Researcher: The target is a bacterial DUF5615 domain-containing protein: MKPRFLLDENINRAIQRQLRRQHPSLEVLAVGDPGAPPSGTSDPDILNWIEENSYLLVTENRSTIPAHLSDHFASGRHIPGLFWVRPGAGVGRIIEELHLIWLASATEEYRDRTLFIPLD

The starting binder is an antibody Fv: VH: EVQLVQSGAEVKKPGSSVKVSCKASGGSFRNSDISWVRQAPGQGLEWMGVIVLIRGTANYAQKFQGRVTITADESTSTAYMELSSLRSEDTAVYYCARHQDFISAFEYWGQGTLVTVSS VL: NFMLTQPHSVSESPGKTVTISCTRSSGSIDELIIQWYQQRPGSAPTTVIYENKYRPSGVPDRFSGSIDSSSNSASLTISGLKTEDEADYYCQSFDMDSEVTVFGGGTKLTVL

A model of the two together, with the target as the first chain:
Amino acid sequence: MKPRFLLDENINRAIQRQLRRQHPSLEVLAVGDPGAPPSGTSDPDILNWIEENSYLLVTENRSTIPAHLSDHFASGRHIPGLFWVRPGAGVGRIIEELHLIWLASATEEYRDRTLFIPLD
Amino acid sequence: EVQLVQSGAEVKKPGSSVKVSCKASGGSFRNSDISWVRQAPGQGLEWMGVIVLIRGTANYAQKFQGRVTITADESTSTAYMELSSLRSEDTAVYYCARHQDFISAFEYWGQGTLVTVSS
Amino acid sequence: NFMLTQPHSVSESPGKTVTISCTRSSGSIDELIIQWYQQRPGSAPTTVIYENKYRPSGVPDRFSGSIDSSSNSASLTISGLKTEDEADYYCQSFDMDSEVTVFGGGTKLTVL
């Protein structure tokens, strides 16, 4: 299955717009979109949603998600994958990285993994 | 069961390099990370770096940047750590350790490789 | 960057309870995931507590981990202390800003 991305609500929406414009077949939602978790959805509920819907989460939230992710796994749950956006990363570099992941990967490759983006 | 088996002890001269191997068996090699941790005699654990196997990229502790190279060979399920420009303070036991990612504990450790740098 | 500070040594009698602290130098301990390792002489470390509070299979329930926000520290607590618990203990976490692993300095536990 081709990767599908859910952008956390704090991710610059320009990323979503440019991904859709440049790569129309790439599926990307943002928190708050129709069919996505509503704005303000808790970390545990976001993790449940991506598991149920097979989305890879893209987030800048490094402060609270790690502990919630630990609890999620301890309860026997899983995630399709998660990408941590490095502080100061340019919008263009993030777009390029997500496109490369979409081109070169299947969703199953990231099961229960978290990885930093973009690559150094 | 996952096991990590390291190469044998080495005695090196100052200024030379050492390359320690870490062969993994059991589990999926690509779906984890391999870190290298050293311990000088009577001292604590010191993290050197990691290879993120799914990405094929390595990250190093600042102290070792420029002297350490961590690589892997998926066909043999083996990770390598090479430390160059050896000095007497590099005398230590070198461990490889496997973990799922940065939030996970190092669940599997190699037996350790003693590297002695004679002064 | 932060450091994890542990006492150099602790000692206690068999059957008693000991607590080993792991204090974060800067920033909040609440933002970290803490692991605890036991290391006996001549052996590789083994995990006794993972992800703040969970025990691996085979680790006795007298080992527990906790976080104390007010002291900005994690703790490993060993109750019903046995002579076999005599070892070095390390806390460990990850610095997400610099993307490096951080170990505490280690604590030698002596059981008298």
């Amino acid at each position: 299955m081709k990767p599908r991305f859910l952008l956390d609500e704090n991710i610059n929406r320009a990323i979503q717009r440019q991904l859709r414009r440049q790569h129309p077949s790439l599926e990307v939602l943002a928190v708050g979109d129709p069919g996505a978790p509503p704005s303000g959805t808790s970390d545990p509920d976001i993790l449940n949603w991506i598991e149920e819907n097979s989305y890879l989460l893209v987030t800048e939230n490094r402060s609270t998600i790690p502990a919630h992710l630990s609890d999620h796994f301890a309860s026997g749950r899983h995630i399709p994958g998660l990408f941590w956006v490095r502080p100061g990363a340019g919008v263009g570099r993030i777009i390029e990285e997500l496109h490369l992941i979409w081109l070169a990967s299947a969703t199953e490759e990231y099961r229960d993994r978290t990885l930093f983006i973009p690559l150094d | 069961e996952v096991q990590l088996v390291q190469s044998g002890a080495e005695v090196k001269k100052p200024g030379s390099s050492v390359k320690v191997s870490c062969k993994a068996s059991g589990g999926s090699f690509r779906n984890s990370d391999i870190s290298w941790v050293r311990q000088a005699p009577g001292q604590g654990l010191e993290w050197m770096g990691v290879i993120v196997l799914i990405r094929g990229t390595a990250n190093y502790a600042q102290k070792f940047q420029g002297r350490v190279t961590i690589t892997a060979d998926e066909s043999t399920s083996t990770a390598y750590m090479e430390l160059s420009s050896l000095r007497s303070e590099d005398t230590a036991v070198y461990y490889c350790a496997r973990h799922q990612d940065f939030i996970s504990a190092f669940e599997y450790w190699g037996q350790g490789t003693l590297v002695t740098v004679s002064s | 960057n932060f450091m994890l500070t542990q006492p150099h040594s602790v000692s206690e009698s068999p059957g008693k309870t000991v607590t080993i602290s792991c204090t974060r130098s800067s920033g909040s301990i609440d933002e970290l995931i803490i692991q605890w390792y036991q290391q006996r002489p001549g052996s590789a470390p083994t995990t006794v507590i993972y992800e703040n509070k969970y025990r691996p299979s085979g680790v006795p329930d007298r080992f527990s981990g906790s976080i104390d926000s007010s002291s900005n520290s994690a703790s490993l607590t060993i109750s019903g202390l046995k002579t076999e618990d005599e070892a070095d203990y390390y806390c460990q976490s990850f610095d997400m800003d610099s993307e490096v692993t951080v170990f505490g300095g280690g604590t030698k536990l002596t059981v008298l």

How does it sit?

Modeller: Every structure here is a computed model, and every binding outcome a prediction. Numbering runs sequentially along each chain; HC and LC mark the binder's heavy and light chains, and unprefixed residues are the target's.

The HC loops gather around the target strand from Arg113 to Phe116, with HC Asp33 forming a salt bridge to Arg113. The LC covers the helical stretch from Pro66 to Ala74, while its third loop reaches Arg62, Trp84, Arg86 and Phe116. This design is our first parent, the running best against which a mutant is compared.

Researcher: What does HC R55Y do?

Modeller: HC Arg55, in CDR-H2, pairs with Glu97, hydrogen-bonds to the Phe116 backbone and lies against Leu115 and Leu119. The mutant comes out level in the prediction, so the parent stays. Tyrosine keeps only the leucine contacts, suggesting that the polar links are dispensable or that the ring makes up for them.

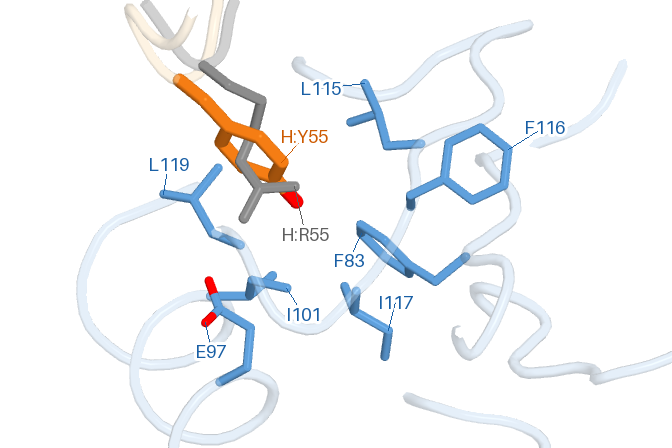
HC R55Y, with the old side chain gray, the new one orange and target residues blue, including Glu97, Leu115 and Leu119. The close-ups each come from a single predicted structure, whose polar contacts are dashed; a bond that most other predictions lack is treated as absent in the text.

Researcher: And HC D101N?

Modeller: HC Asp101, in CDR-H3, hydrogen-bonds to both the backbone and side chain of Thr114. Asparagine comes out ahead in the prediction, making this the new parent. It bonds to the Asp112 backbone instead. A neutral amide can donate a hydrogen bond, and probably sits more comfortably beside that acidic residue.

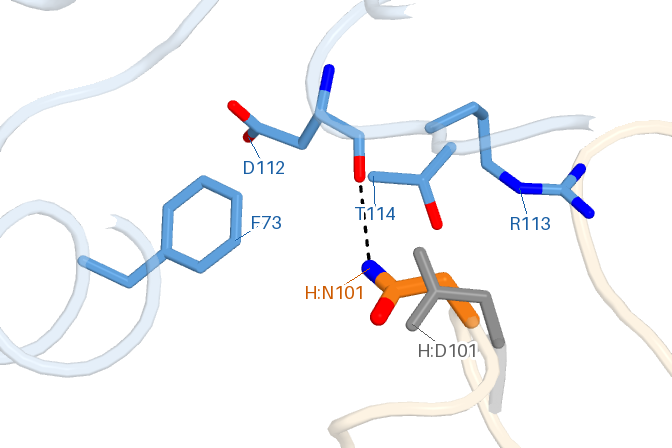
HC D101N beside target Asp112, Arg113 and Thr114.

Researcher: What about HC N31E?

Modeller: In the parent, HC Asn31 of CDR-H1 rests against Arg113 and hydrogen-bonds to it. The prediction puts the mutant behind. Only a bond from the binder's backbone to Arg113 is left. Despite its opposite charge, glutamate forms no salt bridge, perhaps because the longer side chain fits poorly.

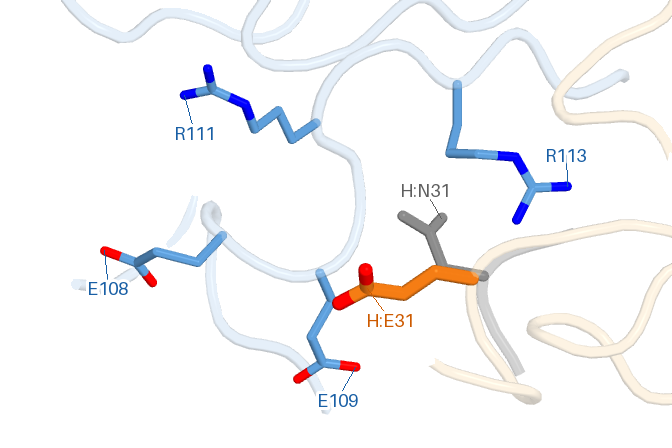
HC N31E with target Glu108, Glu109, Arg111 and Arg113.

Researcher: How does LC Y54R fare?

Modeller: LC Tyr54, in CDR-L2, hydrogen-bonds to Asp71 and touches Ala74. Arginine comes out behind in the prediction. It keeps Ala74 but loses the bond, and neighboring LC Lys53 loses its salt bridge to Asp71. Some packing by LC Glu51 and HC Arg55 also goes. The tyrosine may help seat this loop on the helix.

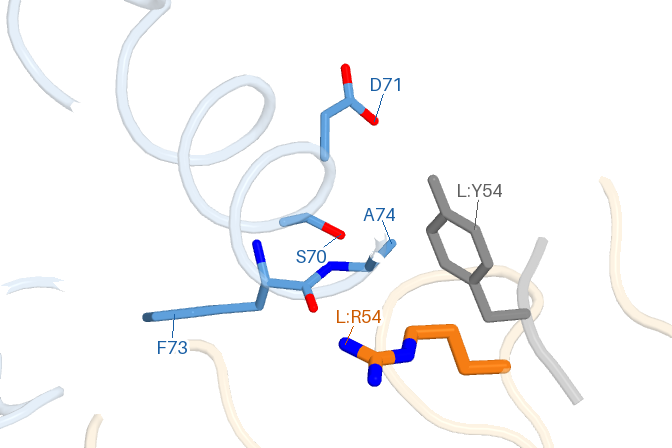
LC Y54R near target Ser70, Asp71 and Ala74.

Researcher: What happens with HC D33W?

Modeller: HC Asp33 supplies the CDR-H1 salt bridge to Arg113. This mutant falls far behind in the prediction. Its placement on the target is too uncertain to describe contacts. Losing the charge pair and adding a bulky ring could both contribute.

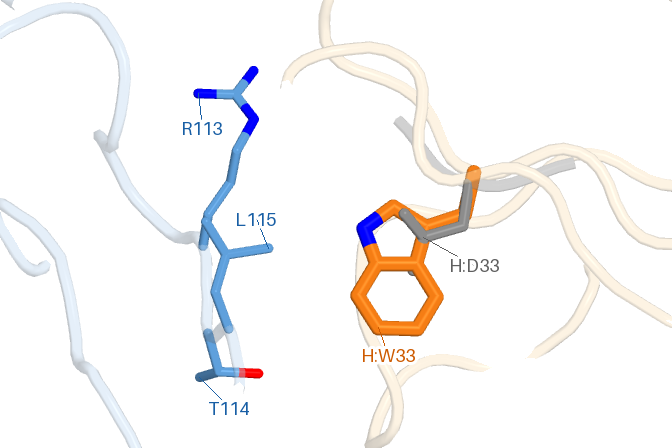
HC D33W with target Arg113, Thr114 and Leu115.

Researcher: And LC F94Y?

Modeller: LC Phe94, in CDR-L3, lies against Phe116. In the prediction, tyrosine ends up behind the parent. It still meets Phe116, so the contacts don't explain the result; the added hydroxyl may be costly to bury.

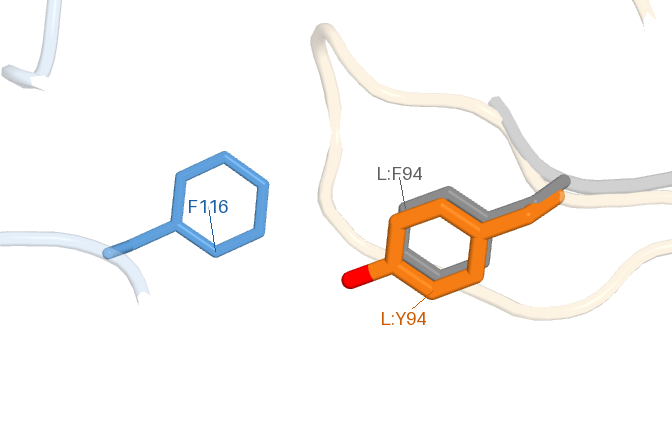
LC F94Y beside target Phe116.

Researcher: What does HC S32Q change?

Modeller: HC Ser32, in CDR-H1, only grazes Arg113. The two designs come out about even in the prediction, and serine stays. Glutamine is just as marginal a contact, so this side chain probably contributes little.

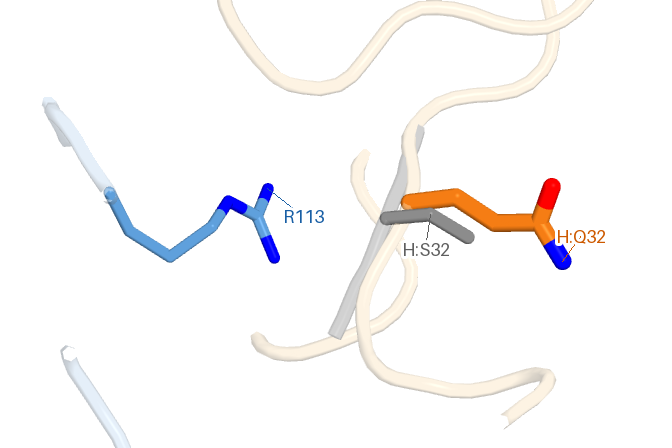
HC S32Q near target Arg113.

Researcher: How about HC V52W?

Modeller: HC Val52, in CDR-H2, makes faint contact with Arg113 and Leu115. Tryptophan comes out far behind in the prediction. It presses on Leu115, and new links appear elsewhere, including a salt bridge from LC Glu99 to Arg62. However, HC Arg55 leaves Leu115, LC Glu51 loses its packing against Ser70, and the salt bridge from LC Lys53 to Asp71 breaks. The bulk seems to disturb the fit of both chains.

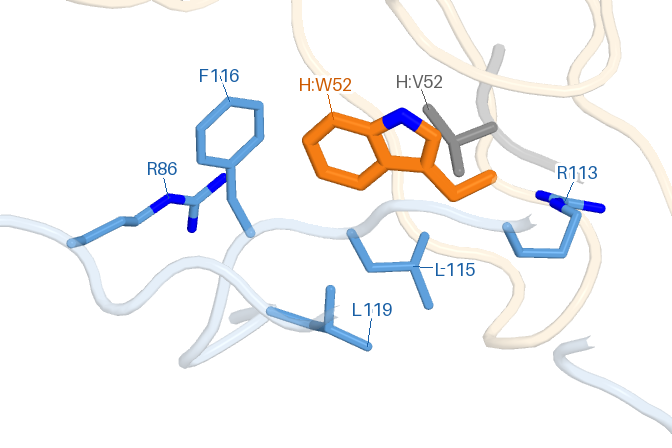
HC V52W with target Arg113, Leu115 and Phe116.

Researcher: And HC Q100P?

Modeller: HC Gln100, in CDR-H3, leans on Arg113 and bonds to it through its own backbone. Proline lands behind in the prediction. The bond survives but the packing does not, and the ring may constrain the loop unfavorably.

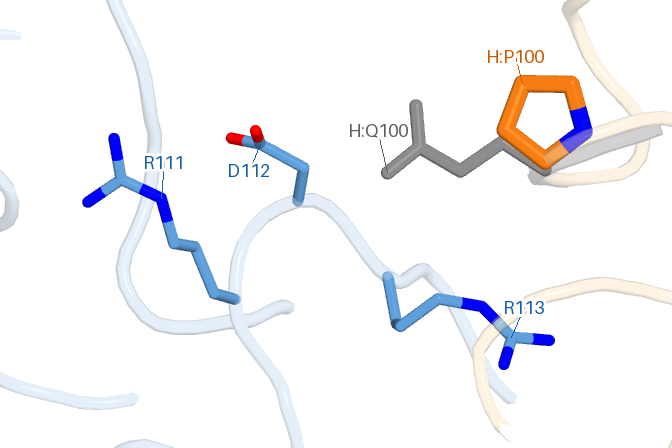
HC Q100P beside target Arg111, Asp112 and Arg113.

Researcher: What about HC N101V?

Modeller: The parent's HC Asn101 hydrogen-bonds to the Asp112 backbone. The prediction leaves valine far behind, so asparagine stays. The binder is modelled in a different orientation, with the valine against Gln18 and Gly92. A branched, nonpolar side chain cannot make that bond, which may help anchor the original arrangement.

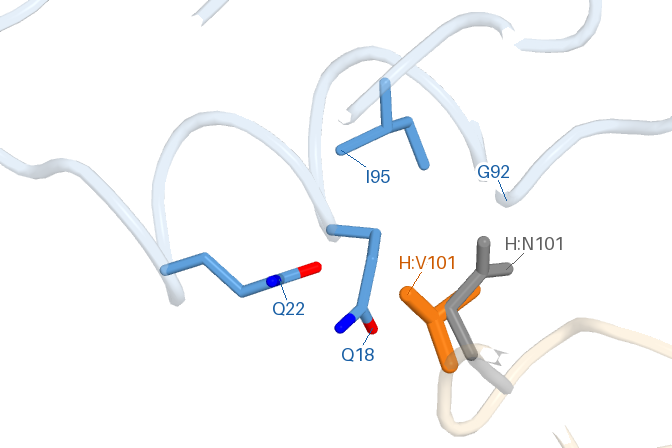
HC N101V, with the old binder overlaid on the new pose, near target Gln18, Gln22, Gly92 and Ile95.

Researcher: How does HC Q100R compare?

Modeller: Again we replace HC Gln100, with its packing and backbone bond to Arg113. Arginine comes out level in the prediction and is not kept. It preserves the bond and rests against Asp112 instead. Taken with proline, this suggests the position tolerates another long, flexible side chain better than a rigid ring.

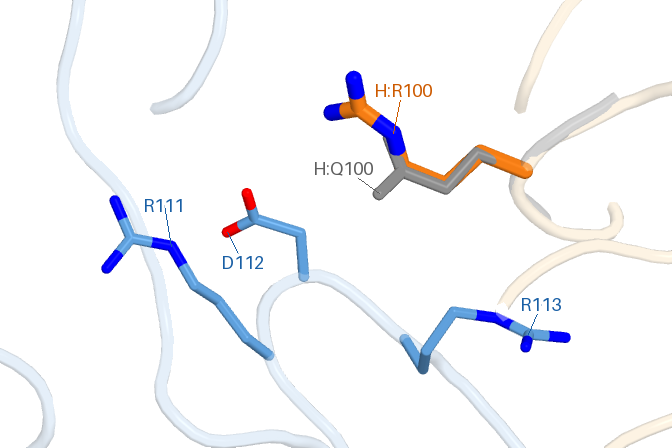
HC Q100R with target Arg111, Asp112 and Arg113.

Researcher: And LC E99G?

Modeller: LC Glu99, in CDR-L3, forms a salt bridge with Arg86 and contacts Phe116. The mutant comes out behind in the prediction. Glycine loses the bridge and scarcely reaches Phe116. Other contacts shuffle: for example, the LC Ser98 backbone bonds to Arg86, while HC Phe102 leaves Trp84. The gains apparently fail to replace the charge pair.

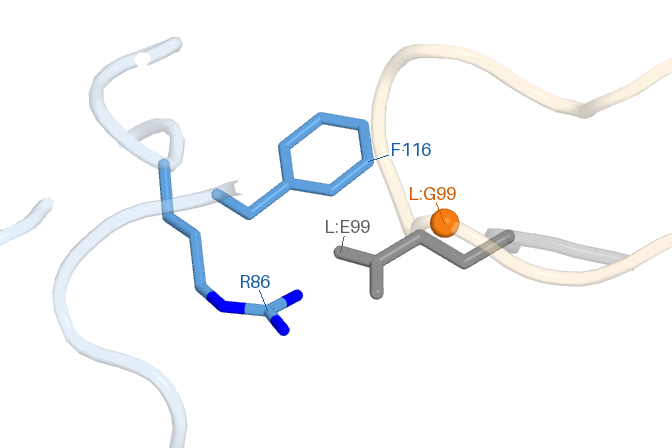
LC E99G near target Arg86 and Phe116.

Researcher: What does HC R55W do?

Modeller: In this parent, HC Arg55 pairs with Glu97 and touches Leu115 and Leu119. The prediction puts tryptophan ahead, and it joins HC D101N in the parent. It gives up the salt bridge, keeps both leucines and adds Phe83, Ile101, Tyr110 and Ile117. The HC Phe102 backbone also gains a bond to Thr114. The larger ring probably fills a hydrophobic patch that tyrosine only partly covers.

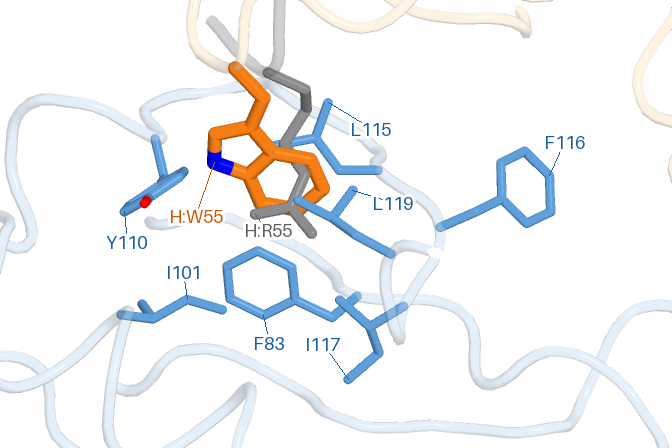
HC R55W among target Phe83, Ile101, Tyr110, Leu115, Ile117 and Leu119.

Researcher: How about LC E51H?

Modeller: LC Glu51, in CDR-L2, sits against Ser70 and hydrogen-bonds to it. Histidine is neither ahead nor behind in the prediction, so glutamate remains. The ring touches Ser70 and Phe73 without the bond, plausibly an even trade.

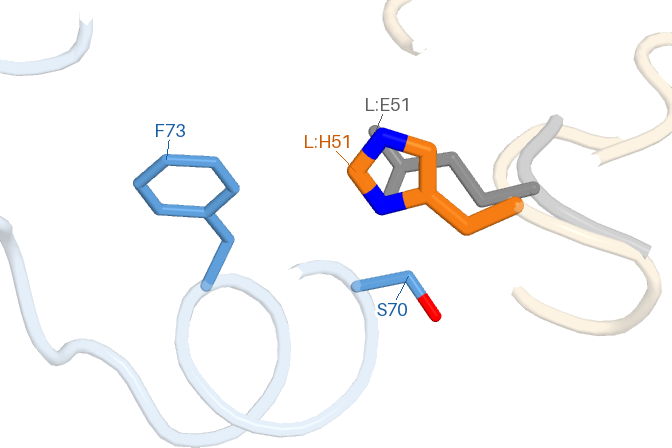
LC E51H beside target Ser70 and Phe73.

Researcher: And LC I33L?

Modeller: LC Ile33, in CDR-L1, covers Pro66 and Ala67. Leucine comes out ahead in the prediction and is carried forward. It holds both contacts and reaches Ser70 too, although the backbone bond from HC Phe102 to Thr114 disappears. Branching farther from the backbone may match the helix surface better.

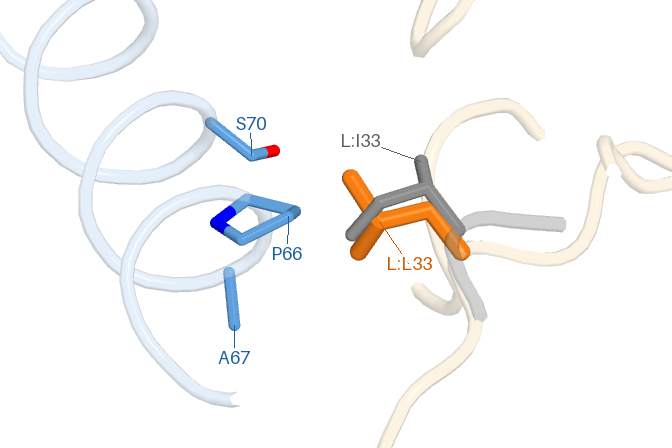
LC I33L with target Pro66, Ala67 and Ser70.

Researcher: What happens with HC N31D?

Modeller: HC Asn31 now simply rests against Arg113. The mutant draws level in the prediction, leaving the parent unchanged. Aspartate bonds to Arg113 through its backbone, as glutamate does, so the contacts don't explain their different outcomes. Its shorter length may matter, though the parents also differ.

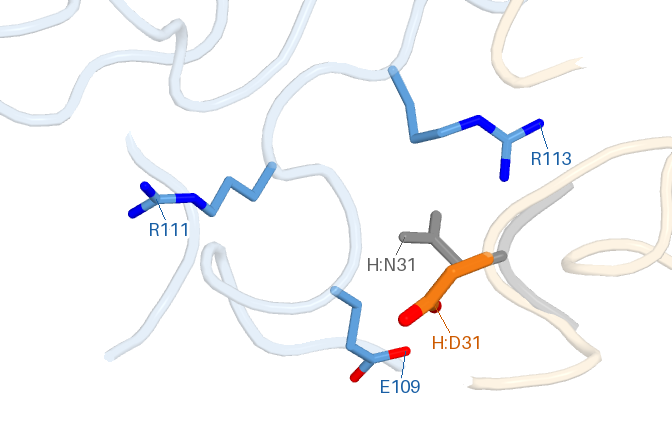
HC N31D near target Glu109, Arg111 and Arg113.

Researcher: Which design is best overall?

Modeller: The one combining HC D101N, HC R55W and LC I33L, which comes out far ahead of the start in the prediction, with a confidently modelled interface. Its sequence is: VH: EVQLVQSGAEVKKPGSSVKVSCKASGGSFRNSDISWVRQAPGQGLEWMGVIVLIWGTANYAQKFQGRVTITADESTSTAYMELSSLRSEDTAVYYCARHQNFISAFEYWGQGTLVTVSS VL: NFMLTQPHSVSESPGKTVTISCTRSSGSIDELLIQWYQQRPGSAPTTVIYENKYRPSGVPDRFSGSIDSSSNSASLTISGLKTEDEADYYCQSFDMDSEVTVFGGGTKLTVL

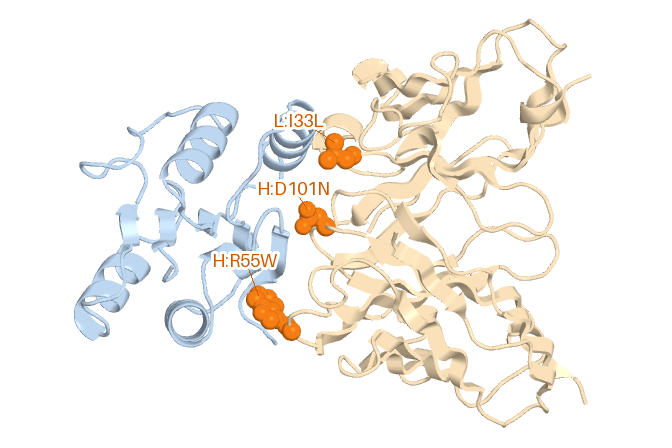
The whole final complex, target pale blue and binder pale orange, with HC D101N, HC R55W and LC I33L as orange spheres.

Researcher: So what does this target want from a binder?

Modeller: Around Asp112 to Thr114, the predictions favor polar partners: HC Asp33 to pair with Arg113, and a neutral amide at HC 101, which in the final model bonds to both Asp112 and Thr114. They favor a large aromatic at HC 55 for the hydrophobic patch around Leu115, and leucine at LC 33 against the helix. They also favor keeping LC Tyr54 for Asp71, LC Phe94 for Phe116 and LC Glu99 for Arg86.

HC 32 and LC 51 allow some latitude, as do aspartate at HC 31 and arginine at HC 100. The predictions argue most strongly against tryptophan at HC 33 or HC 52 and valine at HC 101, and also disfavor glutamate at HC 31 and proline at HC 100.